Researcher: The target is a DUF1492 domain-containing protein from Dorea, possibly one domain of it.

Target sequence: MYEQDYIIRMNNEVIRTMVKLLLNKDTGVPVDISDGAIKGENKKMLDAANGQSGIDNIKKMEEEILTLVDANKEGALEKALVFYGYLNELTEDELLSGNYSHEKIKKGLKMIAERYGILNVIDLIYR

Starting nanobody, numbered sequentially along the chain: QVQLQESGGGLVQAGGSLRLSCAASERITDNFIVGWFRQAPGREREFLAQILWASGFTYYAESVKDRTTISRDNAKNTVYLEMNNLNADDTGIYFCAATQIIIGGSVTFKEYWGQGTQVTVSS

Predicted structure:
Amino acid sequence: MYEQDYIIRMNNEVIRTMVKLLLNKDTGVPVDISDGAIKGENKKMLDAANGQSGIDNIKKMEEEILTLVDANKEGALEKALVFYGYLNELTEDELLSGNYSHEKIKKGLKMIAERYGILNVIDLIYR
Amino acid sequence: QVQLQESGGGLVQAGGSLRLSCAASERITDNFIVGWFRQAPGREREFLAQILWASGFTYYAESVKDRTTISRDNAKNTVYLEMNNLNADDTGIYFCAATQIIIGGSVTFKEYWGQGTQVTVSS
């Protein structure tokens, strides 16, 4: 319980840091991953992926999003960070039903951080 | 308290190159990101390039990446910007900026800005 609250908070801090460092350095409207409309869109994507609950397809969606990040597609990084932000708000039981966890969110965020050369910064946040 | 001092500005011929330097008053540590911005008269400040101090990873604005290089000299506590094939649109004030990532109960960012150095491109 205590450790679970810690990883959830740290994942949020890491996501916020990655948005600041990788997305909000150009001019324009800053990305706000806490926006309710964006969260609703992510939930729709998960639900539409397959059947009863989109949670069953978390790993498939993660693979698709990370493929777009690897291909450097426009908007892929934003989608990835919004996706992990949504997952991080789910309960551990909800994530487990999709064979996922808050620890796997951490792993996914670190993979992206490594690609963009900021892993050492992100590791300091996780300690 | 970090203070940043830009140098290397001035008048440059179209088609030429510039090399700017940014010296920090204190040692830059691994929790810093240092970069360059510019501002043309009547326009918003525009990101050009940055370097992550810990890893040396560099990142460039798409509009200038083909002709721009950011680098550092860790021993001299200095960051450089080189830009080639200059044109009139490159005229403006060039700023060195640093972001310090502070990790405590939460993550915060402290930003430091130099005074800027004027670059004027003539034909």

Modeller: All structures and binding outcomes here are computational predictions, and none has been measured.

Researcher: What do I28L in the nanobody's CDR1 and G104S in its CDR3 do?

Modeller: The prediction is essentially unchanged. Neither position touches the target steadily before or after, which may be why the substitutions matter so little. The binder's Y59 picks up contact with target L22, but the starting design remains the parent sequence.

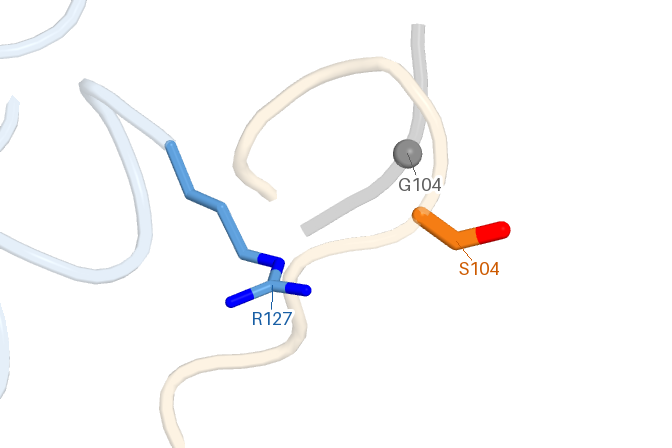
G104S near target R127, with the old side chain in gray, the new one in orange and target residues in blue. Throughout, dashed lines are the polar contacts of just the one model drawn; only those that persist from model to model count as bonds in the text.

Researcher: What about F57L and Y59W in CDR2?

Modeller: That variant underperforms in silico. In the parent, F57 rests against target Y116 and G117, and Y59 against target K25. The variant has no reliable pose, so its contacts are unknown. Losing a flat ring at 57 or adding a larger one at 59 could each disturb the fit.

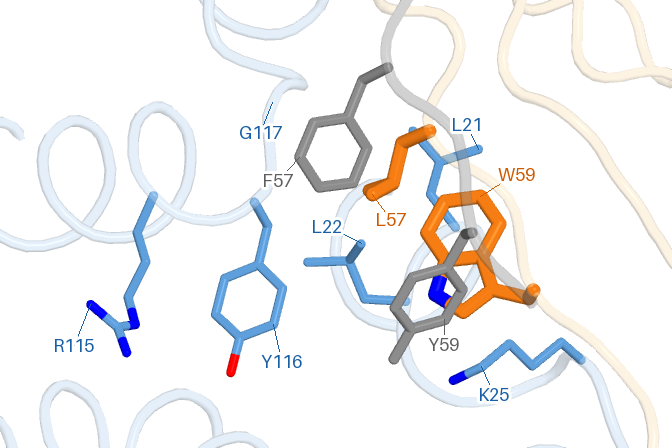
Y59W and F57L with target L21, L22, K25, R115, Y116 and G117.

Researcher: And S106R with F109E in CDR3?

Modeller: It is predicted to bind worse. The parent's S106 only grazes target E13, while F109 lies against target T17 and K20. The new charges might seem to complement E13 and K20, but no dependable placement emerges. One possibility is that glutamate cannot replace a ring covering the nonpolar parts of those side chains.

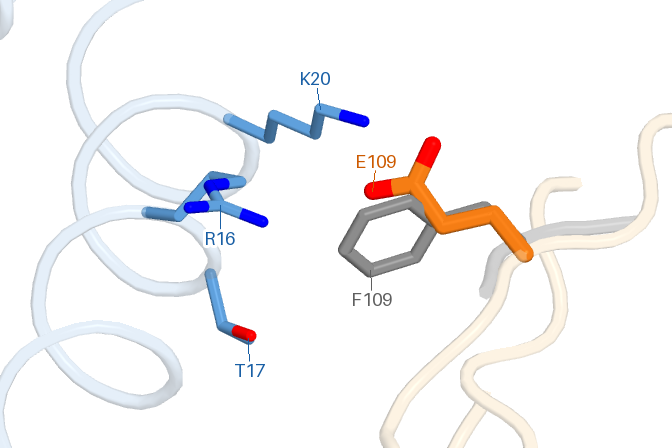
F109E with target R16, T17 and K20.

Researcher: How does the combination of F57S, I101V and S106N fare?

Modeller: It comes out behind in the prediction, with its position on the target uncertain. Serine removes the ring that meets target Y116 and G117, valine shortens a side chain touching target L21 and V121, and asparagine alters a marginal contact. Losing the ring is the biggest chemical change, but the effects cannot be separated.

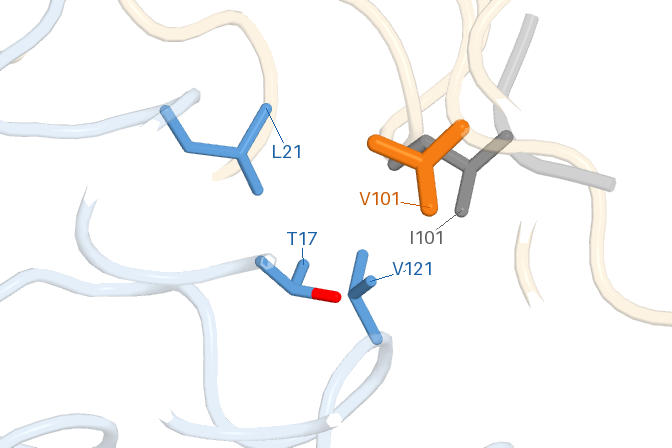
I101V with target T17, L21 and V121.

Researcher: Suppose the substitutions are S106G and F109T.

Modeller: The result is a predicted loss, without a trustworthy pose. Threonine offers much less surface than phenylalanine for target T17 and K20, and glycine may loosen CDR3. Either could contribute.

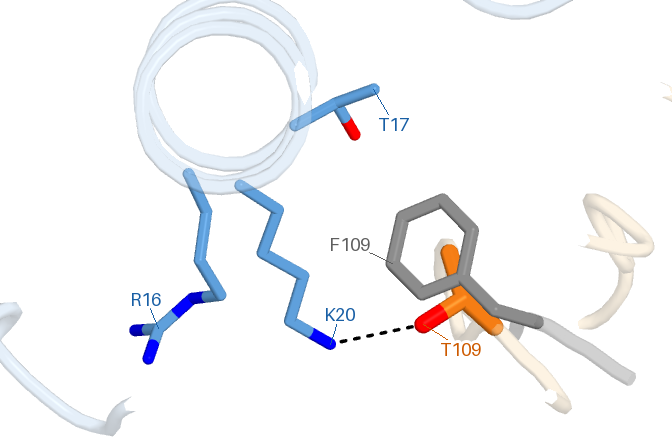
F109T with target R16, T17 and K20.

Researcher: What happens with I103L and S106G?

Modeller: This pair underperforms in silico and leaves the binding geometry unresolved. The parent's I103 sits against target L124 and I125. Leucine is similarly hydrophobic but branches farther from the backbone, which may suit that helical surface less well. S106G also appears in the previous variant, so it could be responsible instead.

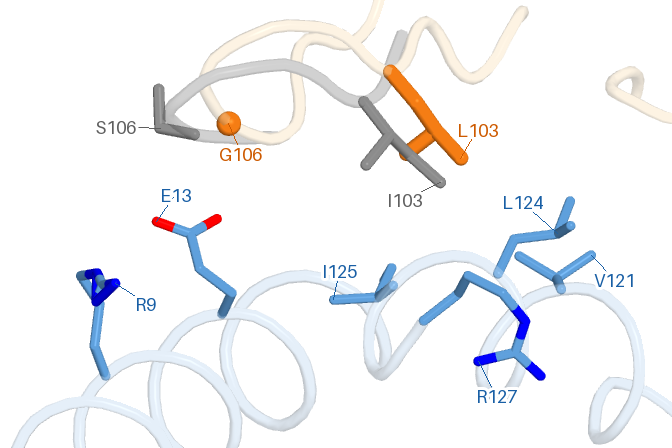
I103L and S106G with target R9, E13, V121, L124, I125 and R127.

Researcher: Back in CDR2, what comes of S55Y and Y59F?

Modeller: Binding is predicted to be worse. The parent's S55 hydrogen-bonds to the backbone of target G117, a close approach that a bulky tyrosine might not manage. Y59F removes the hydroxyl from the ring beside target K25. With no settled pose, neither can be singled out.

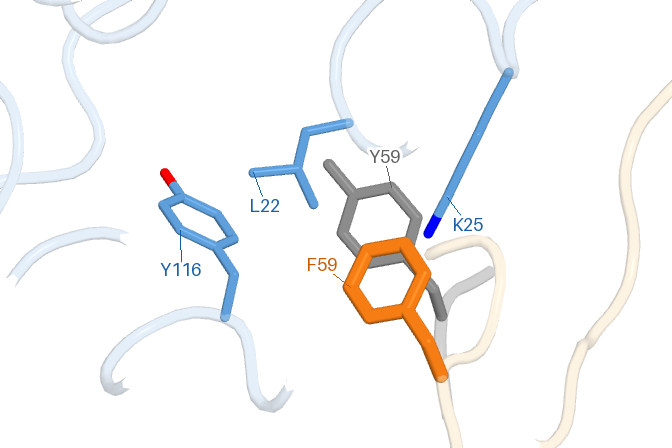
Y59F with target L22, K25 and Y116.

Researcher: How about V107I and F109Y?

Modeller: They come out behind in the prediction. The backbone of V107 hydrogen-bonds to target E13 and R16, and its side chain meets target I125. The variant adds only a carbon there and a hydroxyl on the ring facing target T17 and K20, yet it cannot be placed reliably. That hints at little spare room around at least one position.

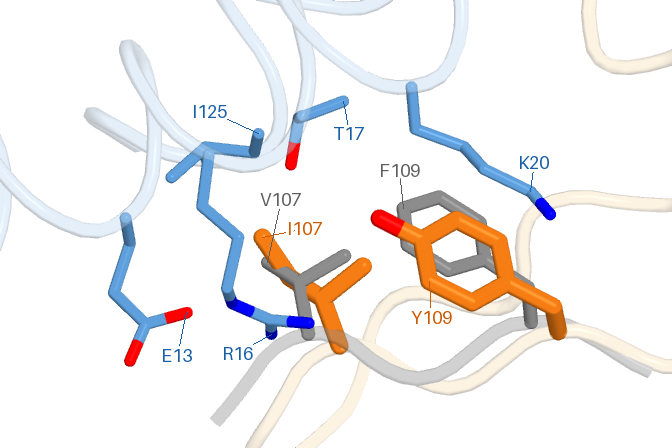
V107I and F109Y with target E13, R16, T17, K20 and I125.

Researcher: What does Y59L do alone?

Modeller: It outperforms the parent in silico. Where tyrosine leans on target K25, leucine nestles against target L22 and Y116. A compact, nonpolar side chain plausibly fits that hydrophobic patch better than a long aromatic one. Y59L becomes part of the parent sequence.

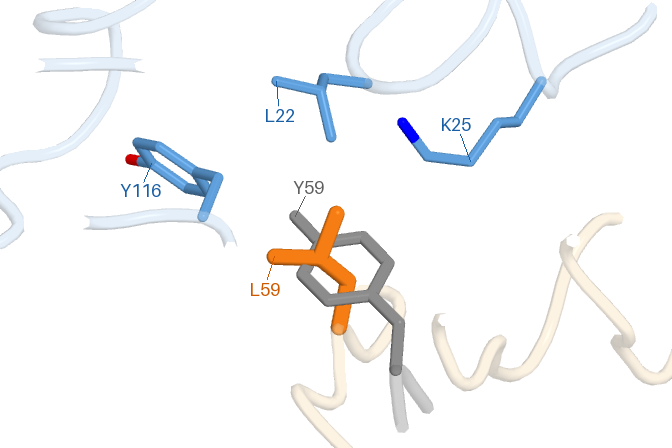
Y59L with target L22, K25 and Y116.

Researcher: From there, what about S55L, L59W and V107T?

Modeller: That brings a large predicted loss, and no clear pose. Leucine at 55 cannot make a side-chain hydrogen bond to target G117. Tryptophan may crowd target L22 and Y116, and threonine puts a polar group beside target I125. Any of these could hurt.

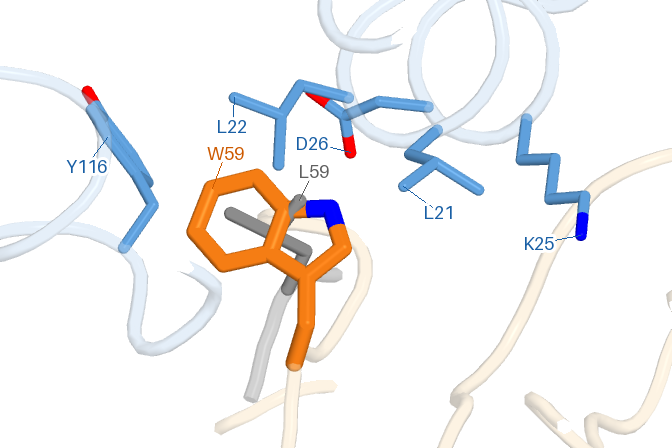
L59W with target L21, L22, K25, D26 and Y116.

Researcher: And L52F by itself, in CDR2?

Modeller: It is predicted to bind far worse. The parent's L52 touches target I118, while the variant has no reliable placement. This time the loss belongs to a single substitution. Phenylalanine is also hydrophobic, so the likely problem is a ring too large or rigid for the space.

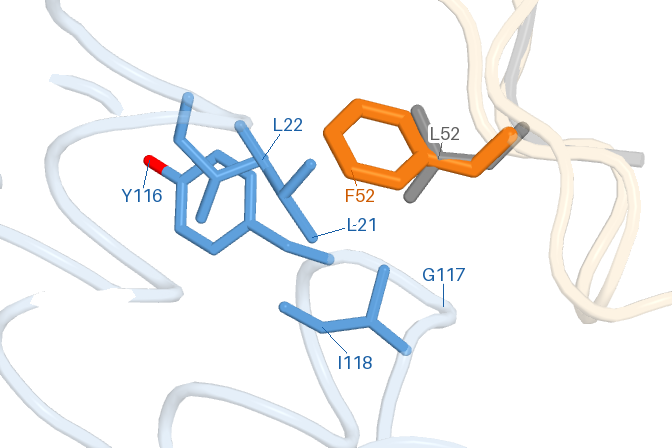
L52F, laid onto the parent's pose, with target L21, L22, Y116, G117 and I118.

Researcher: What is the outcome for L52I with I103V?

Modeller: A predicted gain. I52 keeps the contact with target I118 and also reaches G117, while the shorter V103 still meets target L124 and I125. Elsewhere, the binder's G105 backbone gains a hydrogen bond to target R9 and V107 settles against target E13, though F109 loses a contact with target L21. The loops may be seating more snugly, but neither substitution can take sole credit. Both enter the parent sequence.

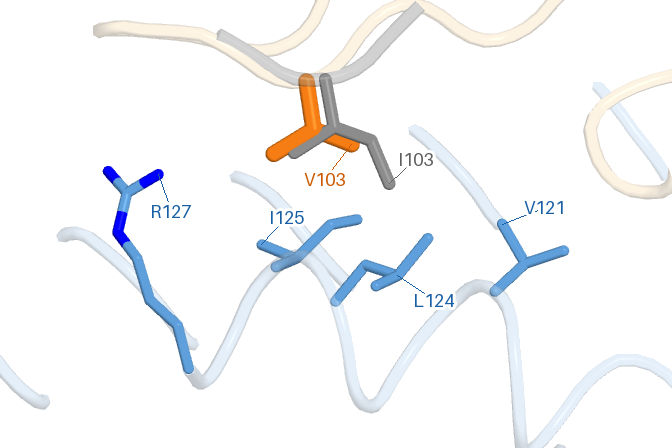
I103V with target V121, L124, I125 and R127.

Researcher: How do L59V and F109E perform?

Modeller: They underperform by a wide margin in silico, leaving the pose uncertain. Valine may be too short to reach target Y116 as L59 does, and glutamate again removes the ring from target T17 and K20. Every variant replacing F109 has fallen behind, although always with another substitution present.

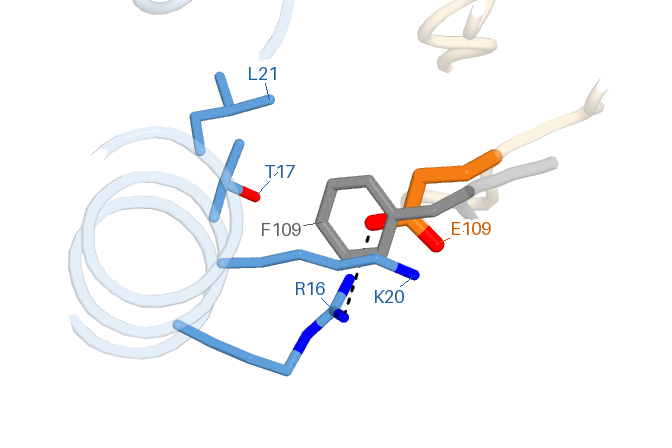
F109E with target R16, T17, K20 and L21.

Researcher: What about L59W with V107N?

Modeller: This variant comes out far behind in the prediction, with no dependable pose. Tryptophan again adds bulk where L59 meets target Y116. Asparagine could in principle keep the backbone hydrogen bonds to target E13 and R16, but it is a poor chemical match for target I125. Their separate effects are unknown.

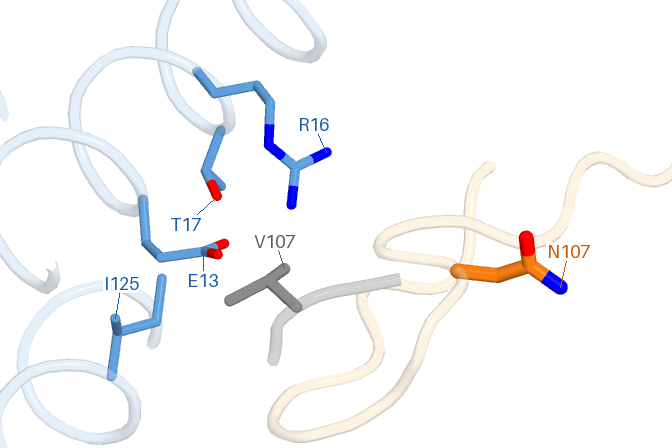
V107N, laid onto the parent's pose, with target E13, R16, T17 and I125.

Researcher: And Q100E, I101V and G104S in CDR3?

Modeller: Together they are predicted to bind better, and all are kept. V101 touches target L21 and V121 just as isoleucine does. Positions 100 and 104 have no steady target contact before or after, and framework F37 loses one with target K25, so the contacts do not explain the gain. It does suggest that I101V is not the main problem in the earlier variant with F57S and S106N.

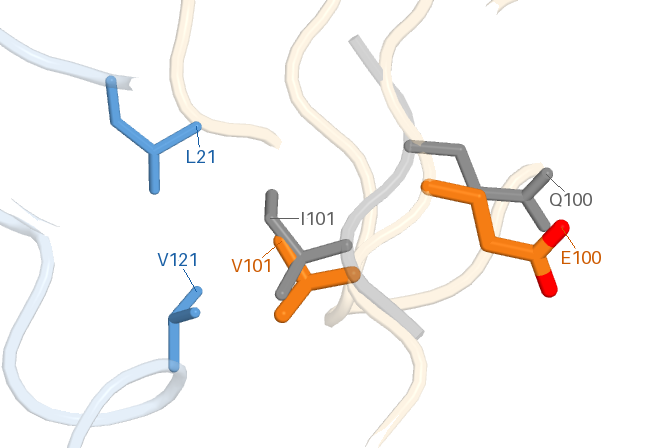
I101V and Q100E with target L21 and V121.

Researcher: Which design is best overall?

Modeller: The one carrying L52I, Y59L, Q100E, I101V, I103V and G104S. It has a confidently modelled interface and is predicted to bind far better than the starting nanobody.

Final sequence: QVQLQESGGGLVQAGGSLRLSCAASERITDNFIVGWFRQAPGREREFLAQIIWASGFTLYAESVKDRTTISRDNAKNTVYLEMNNLNADDTGIYFCAATEVIVSGSVTFKEYWGQGTQVTVSS

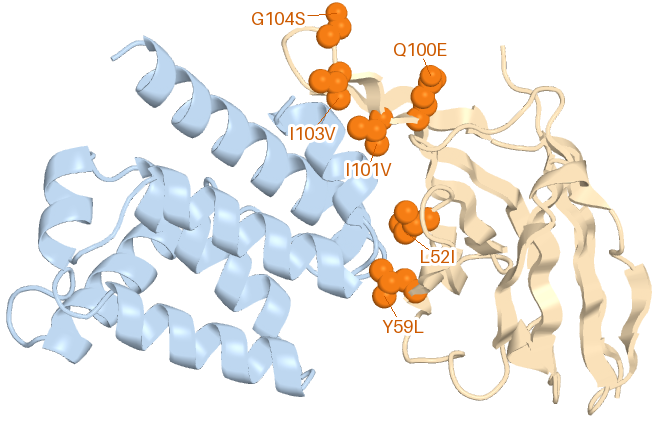
The whole final complex, with the target in pale blue, the binder in pale orange and side chains that differ from the start as orange spheres.

Researcher: What does this target want from a binder?

Modeller: The predictions favor modestly sized aliphatic side chains against its hydrophobic helical surface. The binder's I33 and V101 meet target L21, with V101 also on V121. I52 meets target I118, V103 covers L124 and I125, and V107 also touches I125. Leucine is favored at 59, although it holds no steady contact in the final model.

Aromatic rings appear to suit binder position 57, against target Y116 and G117, and 109, against target T17 and K20. Framework F47 rests on target K25.

Polar contacts complete the interface. The binder's Q50 hydrogen-bonds to target K25 and the L21 backbone, and S55 to the G117 backbone. The V107 backbone bonds to target E13 and R16, and E111 forms a salt bridge with target K20.

The clearest thing to avoid is phenylalanine at 52. Less certainly, since these substitutions come in combinations, the predictions disfavor tryptophan at 59, bulk at 55, polar side chains at 107, and replacing F57, S106 or F109.